Target, a cytochrome c from Bdellovibrionota (possibly one domain of the protein): MKLFKTAIFMLLLAFSVYASESSPTLKSVMKGLGDSVDELNRGIFYEDFKVIETAAHKIANHPKPKTQLPIVVKTLKERMAKFKSFDSKVHDSAAEIVELARKQDLNSIMEKHTVIMNNCVACHTQFRSEISQALSSFSKNTKAK

Starting design, an 87-residue minibinder: SEAEEELEEKLEEAIEQFQNGEIDEDTAIMKLMIAFAEYAEESGQPEEYIEELMDEFIDEAEEYGVNREDIEEYFDIYKDFMEGWEN

Predicted starting complex, target first:
Amino acid sequence: MKLFKTAIFMLLLAFSVYASESSPTLKSVMKGLGDSVDELNRGIFYEDFKVIETAAHKIANHPKPKTQLPIVVKTLKERMAKFKSFDSKVHDSAAEIVELARKQDLNSIMEKHTVIMNNCVACHTQFRSEISQALSSFSKNTKAK
Amino acid sequence: SEAEEELEEKLEEAIEQFQNGEIDEDTAIMKLMIAFAEYAEESGQPEEYIEELMDEFIDEAEEYGVNREDIEEYFDIYKDFMEGWEN
């Protein structure tokens, strides 16, 4: 325990109170992504490039579930590389849609939308049930105490 | 200082539970990572500082029977994923 005391001492020298909001849950992140994809679909159907741009920006900049991520890491271990690959493809494709919406290039937007949807489905098919079960088990154990 | 107290308490609890056989090593490492992630949010400390704390704690955790390669692997996986989000 000497290391903990050393670390705490170093922290006392860096006084700064930056109240940060709690990390969102993975469930709330996925709900927000779902809402943004629904908005993107609506923008595409009505050819509303401002809605497309806004929705794509939200997808590309979705929040991180930083304090639940260790549960996912423990559950997936080496498979985290595949999980990251799906997330990165969604992020990168959404960022491209933002630029394509400014150019009003609907056909290219549809190509990237397909990449987004394919990677959402791939991730859910491979990982959703397992991750949801792990998160639920952790929450039950915490509350049972 | 409240954030530091919570960090210390959670780290000690995870190690104690591991030594008592209440949780396995994978679960213990997961709890250590959660404690550091919560500390990072609450304290607002820069990532480099959090990484130094993690490194110092890994040395101590090894003394209590947590395998160094296992804990480093989990932390590396977490950090690699988080780096992808910083771009």

The site centered on a helical stretch of the target where hydrophobic L69, P70, I71, V73, M80 and F83, with F138 nearby, lay among lysines K66, K74, K77 and K84. The binder's second and fourth helices covered this face, with further contacts to target F4, L11 and S23. All structures and binding effects described here came from calculation rather than experiment. Each variant was compared with the parent sequence, meaning the best design up to that point.

The first variant was E41K/W85K. Binder E41 had rested on target S23, and W85 on target H62, K64 and D87. Predicted binding was sharply reduced. The pose moved, K41 touched target S22, and K85 found no stable partner. Losing a broad aromatic surface and adding positive charge near a lysine-rich face could both have contributed.

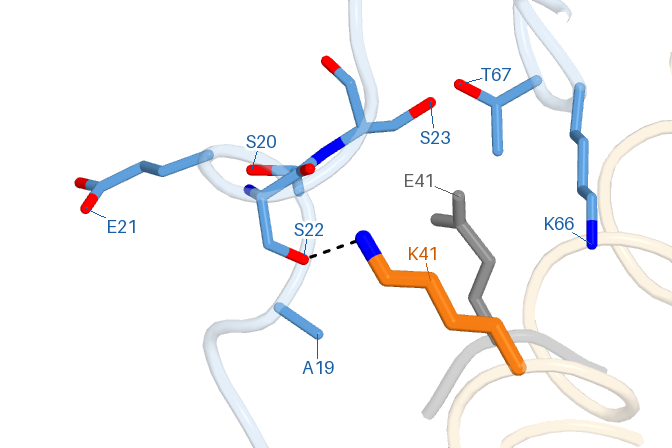
E41K beside target S22, S23 and K66, with the old side chain in gray, the new one in orange and target residues in blue. Each close-up shows one of several predicted models, with close polar atoms joined by dashes; the discussion ignores those that don't recur across predictions.

E41D/F81M changed the same glutamate on target S23, along with a phenylalanine lying against target L69, M80, F83 and K84. It outperformed in silico and became the parent sequence. D41 hydrogen-bonded to the side chain and backbone of target S23, while M81 kept the ring's partners and added target D87. A shorter acid may suit the serine loop, and flexible methionine the hydrophobic patch, but their contributions were not separated.

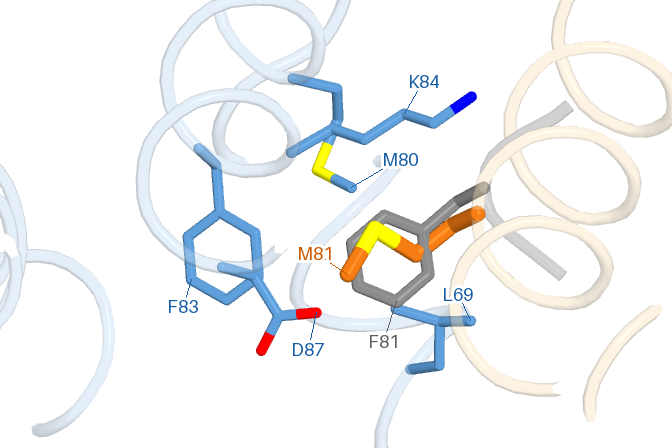
F81M among target L69, M80, F83, K84 and D87.

In D26E/D41K, binder D26 had touched target K74 and formed a salt bridge with K77, and D41 had held target S23. The pair was predicted to be severely damaging, and no reliable binding pose emerged. Charge reversal at 41 was a plausible cause, since lysine cannot accept the hydrogen bonds that aspartate can.

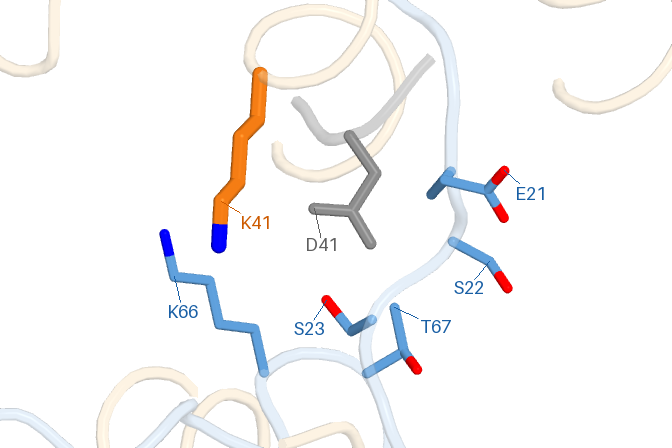
D41K, overlaid on the earlier design's pose, near target E21, S22, S23 and K66.

E8L/D80N replaced a glutamate touching target I8 and an aspartate salt-bridged to target K84. Predicted binding was essentially unchanged. L8 also reached target L11, and N80 lost the salt bridge but kept a backbone hydrogen bond to K84. Either that charge pair mattered little or the added packing offset its loss.

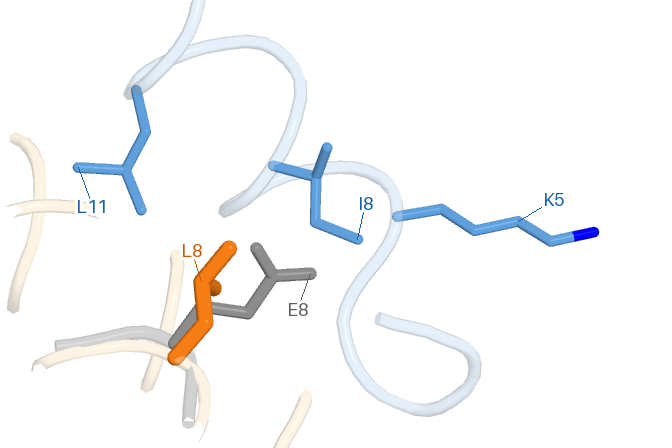
E8L next to target K5, I8 and L11.

Next came E42T/E52Y, where binder E42 only grazed target A19 and E52 had no lasting contact. The mutations were predicted to be neutral. Neither new side chain engaged the target, so these positions probably lay outside the working interface.

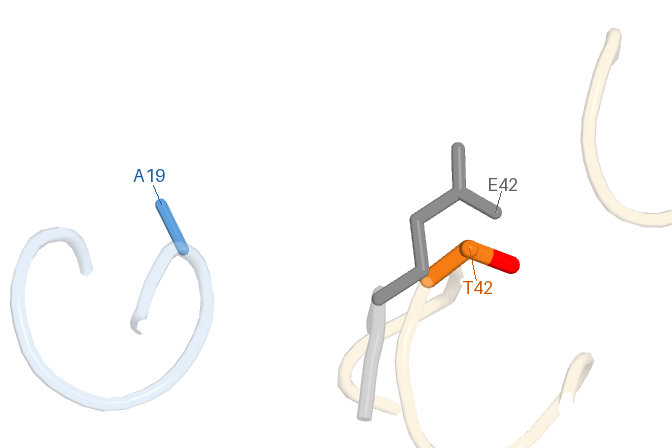
E42T near target A19.

Y74V/W85A shrank two aromatics. Binder Y74 had lain on target V73, K74 and K77, while W85 had covered target K64, P65 and L69 and hydrogen-bonded to D87. The variant underperformed badly in silico, with no dependable pose. Small side chains presumably could not replace the surface these rings offered to the target's hydrophobic residues and lysine stems.

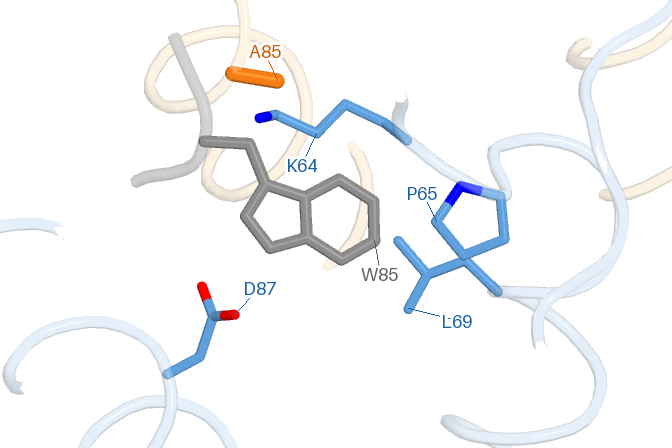
W85A, placed on the earlier design's pose, with target K64, P65, L69 and D87.

With L11I/M33R, the original leucine had barely reached target F4 and I8, and the methionine had sat on target P70. This was predicted to be strongly deleterious, and the complex could not be modelled with confidence. Arginine may have been a poor partner for the nonpolar proline, though a β-branched residue at 11 could also have disturbed the binder's own packing.

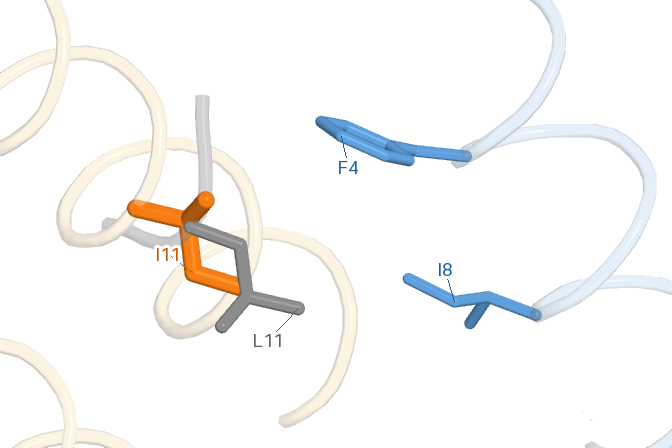
L11I, superimposed on the earlier design's pose, near target F4 and I8.

M30F/Y74F altered the methionine spanning target P70, I71, K74 and F138, and the tyrosine on target V73, K74 and K77. The modelled interaction got much weaker. F30 kept the same partners, but F74 retained only K77, and binder I34 lost target I71. A rigid ring at 30 may have pushed its neighbors out of place, although the missing tyrosine hydroxyl could also have mattered.

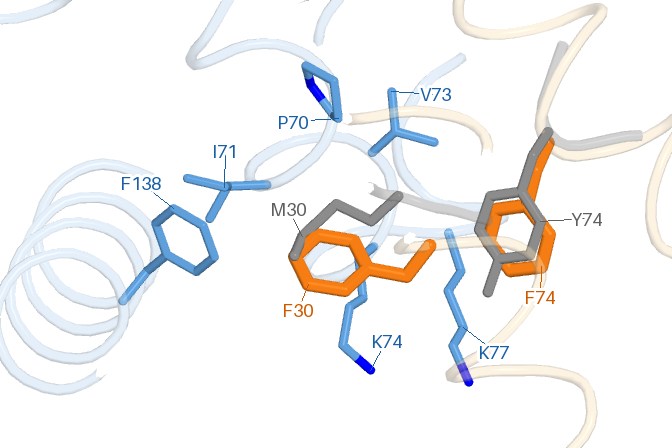
M30F and Y74F against target P70, I71, V73, K74, K77 and F138.

E4D/M30E changed that methionine again, along with a glutamate resting on target L12. The pair was predicted to be tolerated, with no clear gain. D4 lost its contact, while E30 gave up target P70 and I71 but formed a salt bridge with K74. The charge pair may have paid for the lost packing.

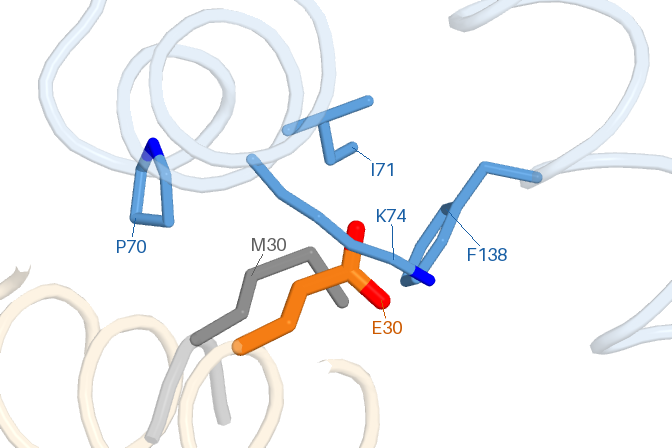
M30E beside target P70, I71, K74 and F138.

In I34M/L53F, binder I34 had contacted target P70, I71 and F138, and L53 had contacted target L11. Predicted binding stayed about level. M34 kept the same partners and F53 added target M10 and A14, but binder D41 and Y78 each lost a hydrogen bond, possibly cancelling any benefit.

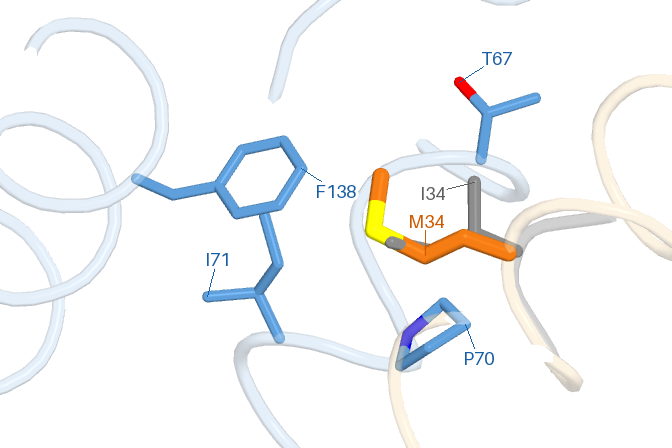
I34M with target T67, P70, I71 and F138.

I34M/E73K paired the same isoleucine mutation with one at a glutamate that had no steady partner. The modelled interaction got stronger, and both mutations entered the parent sequence. M34 again matched the isoleucine's contacts, while K73 formed a salt bridge with target E78. Because I34M had also appeared in a neutral variant, the new charge pair was the likelier explanation, though E73K was never tested alone.

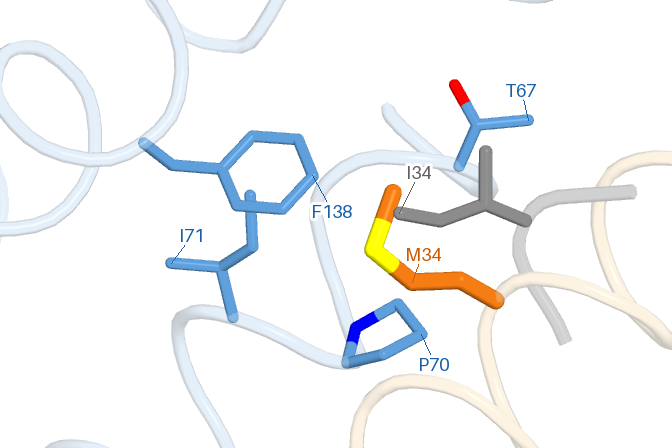
I34M facing target T67, P70, I71 and F138.

D41E/M82E lengthened the aspartate, which touched target E21 and S22 and bonded to the S23 backbone, and replaced a methionine on target K66 and L69. This variant underperformed in silico. E41 touched S23 without the hydrogen bond, and E82 only brushed K66. The longer acid probably fitted the loop less well, and a carboxylate was a poor substitute for methionine against leucine.

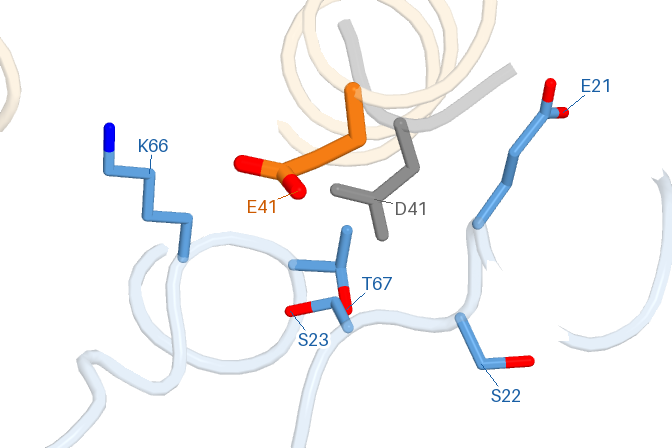
D41E near target E21, S22, S23 and K66.

Y74F/W85F kept both positions aromatic. The tyrosine had been on target V73 and K77, and the tryptophan on target K64 through K66, L69 and D87. The result was predicted to be neutral. The binder shifted, placing F74 on target P70, V73 and K74, and F85 on target H91. Rings could apparently find alternative packing, which also cast suspicion on M30F in the earlier M30F/Y74F result.

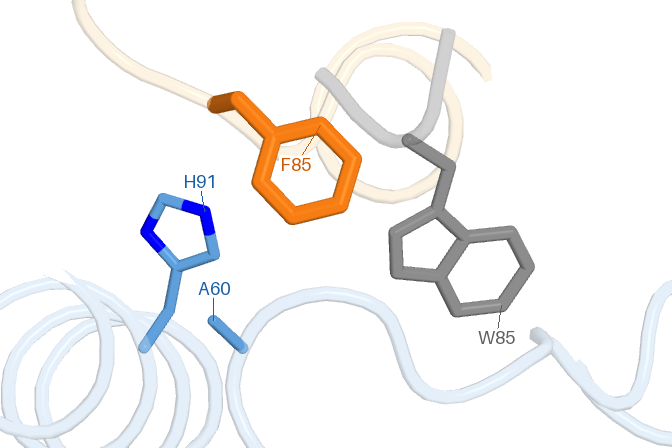
W85F near target A60 and H91, with the old binder superimposed on the new pose.

T27E/W85K changed that tryptophan and a threonine that just reached target K74. Predicted binding was reduced. The pose moved, E27 still only skimmed K74, and K85 had no stable contact. As with the first variant, lysine seemed unable to replace the ring's packing.

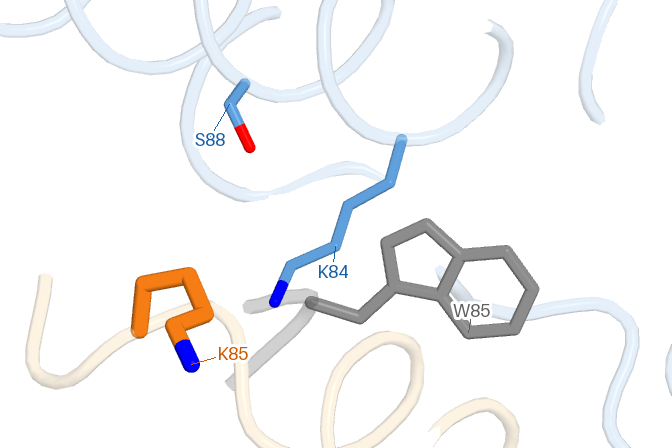
W85K near target K84 and S88, with the old binder overlaid on the new pose.

T27D/G84S mutated the same threonine near target K74 and a glycine with no regular contact. It was predicted to be beneficial and was carried forward as the parent sequence. In a shifted pose, D27 formed a salt bridge with target K74, and S84 touched target K84 and hydrogen-bonded to S88. Both short polar side chains gained partners, so either could have driven the improvement.

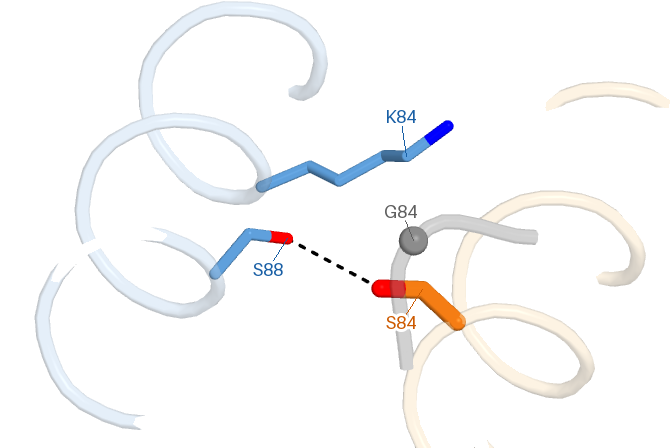
G84S beside target K84 and S88.

D41N/S43E removed the charge from the aspartate bonded to target S23 and replaced a serine loosely near target S16 and Y18. The modelled interaction hardly changed. N41 hydrogen-bonded to the backbone of target E21 instead, and E43 to target S16. A short hydrogen-bonding residue at 41 may therefore have been enough, unless E43 compensated for a loss.

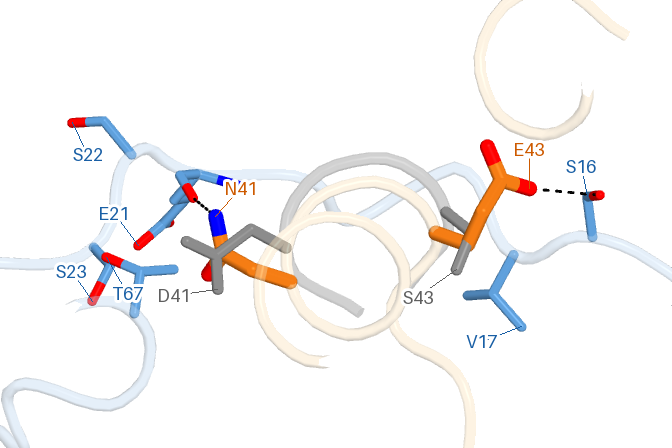
D41N and S43E among target S16, E21, S22, S23 and T67.

In D26E/G44M, the aspartate had engaged target K74 and K77, while the loop glycine had scarcely touched target Y18. The variant performed about as well as the parent sequence in silico. E26 kept the K77 salt bridge, and M44 found no partner. Either acid seemed acceptable at 26, pointing to D41K as the likelier problem in D26E/D41K.

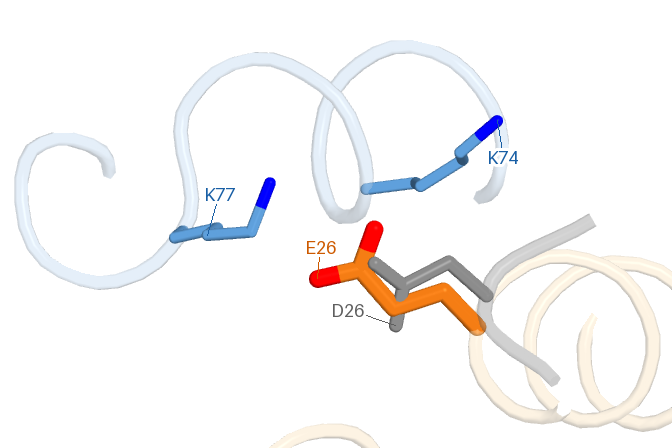
D26E next to target K74 and K77.

E8Q/E60L replaced two glutamates near target F4, with E8 grazing it and E60 lying against it. The pair was predicted to be deleterious. Q8 touched target I8, L60 contacted target F4 and A7, and binder Y74 lost target V73. These contacts did not clearly explain the decline.

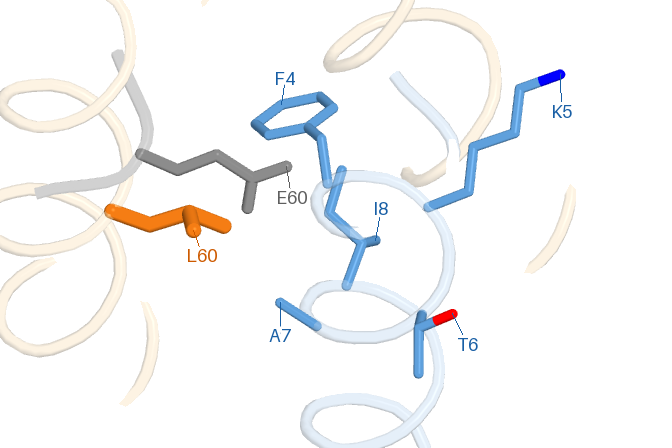
E60L beside target F4, A7 and I8.

E60Q/M81V changed the glutamate on target F4 and the methionine spanning target L69, M80, F83, K84 and D87. The modelled interaction got weaker. Q60 gained a hydrogen bond to the F4 backbone, but V81 reached only L69, and binder S84 lost its bond to target S88. Valine was probably too short for this patch, although both variants that removed the charge at 60 had declined.

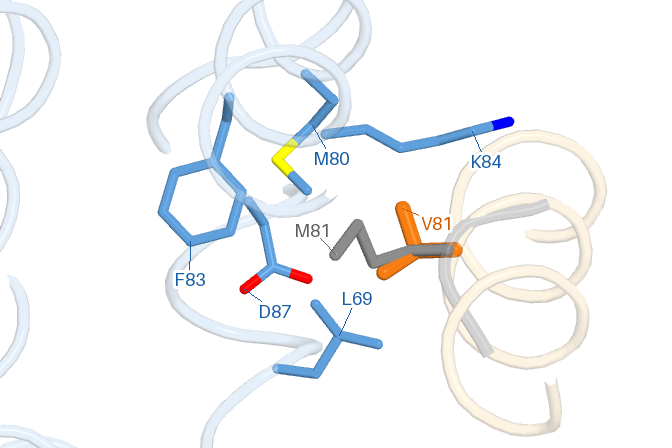
M81V with target L69, M80, F83, K84 and D87.

The best design overall came from the T27D/G84S variant and carried T27D/I34M/E41D/E73K/F81M/G84S relative to the start. It far outperformed the starting design in silico, and its interface was predicted with confidence.

Final design: SEAEEELEEKLEEAIEQFQNGEIDEDDAIMKLMMAFAEYADESGQPEEYIEELMDEFIDEAEEYGVNREDIEKYFDIYKDMMESWEN

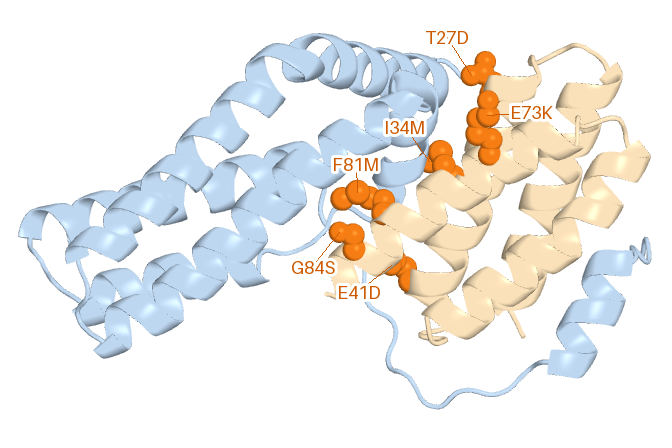
The final complex, with the target in pale blue, the binder in pale orange and side chains that differ from the start as orange spheres.

For this target, the predictions favored a hydrophobic center with well-matched polar residues around it, bearing in mind that every mutation was tested in a pair. Binder M30, M33 and M34 covered the area around target P70, while I77, Y78, M81 and M82 covered L69, V73, M80 and F83. Position 81 appeared to need a long hydrophobic side chain, and 74 and 85 did best as aromatics. At the rim, the models favored acids at 26 and 27 for target K77 and K74, lysine at 73 for target E78, serine at 84 for target S88, and a short hydrogen-bonding residue at 41 for the E21 to S23 loop.

The predictions argued against lysine at 41 or 85, small residues in place of the aromatics, phenylalanine at 30, arginine at 33, valine at 81, glutamate at 82 and, less clearly, loss of the acid at 60. Extra contacts with the target's N-terminal segment brought no predicted gain.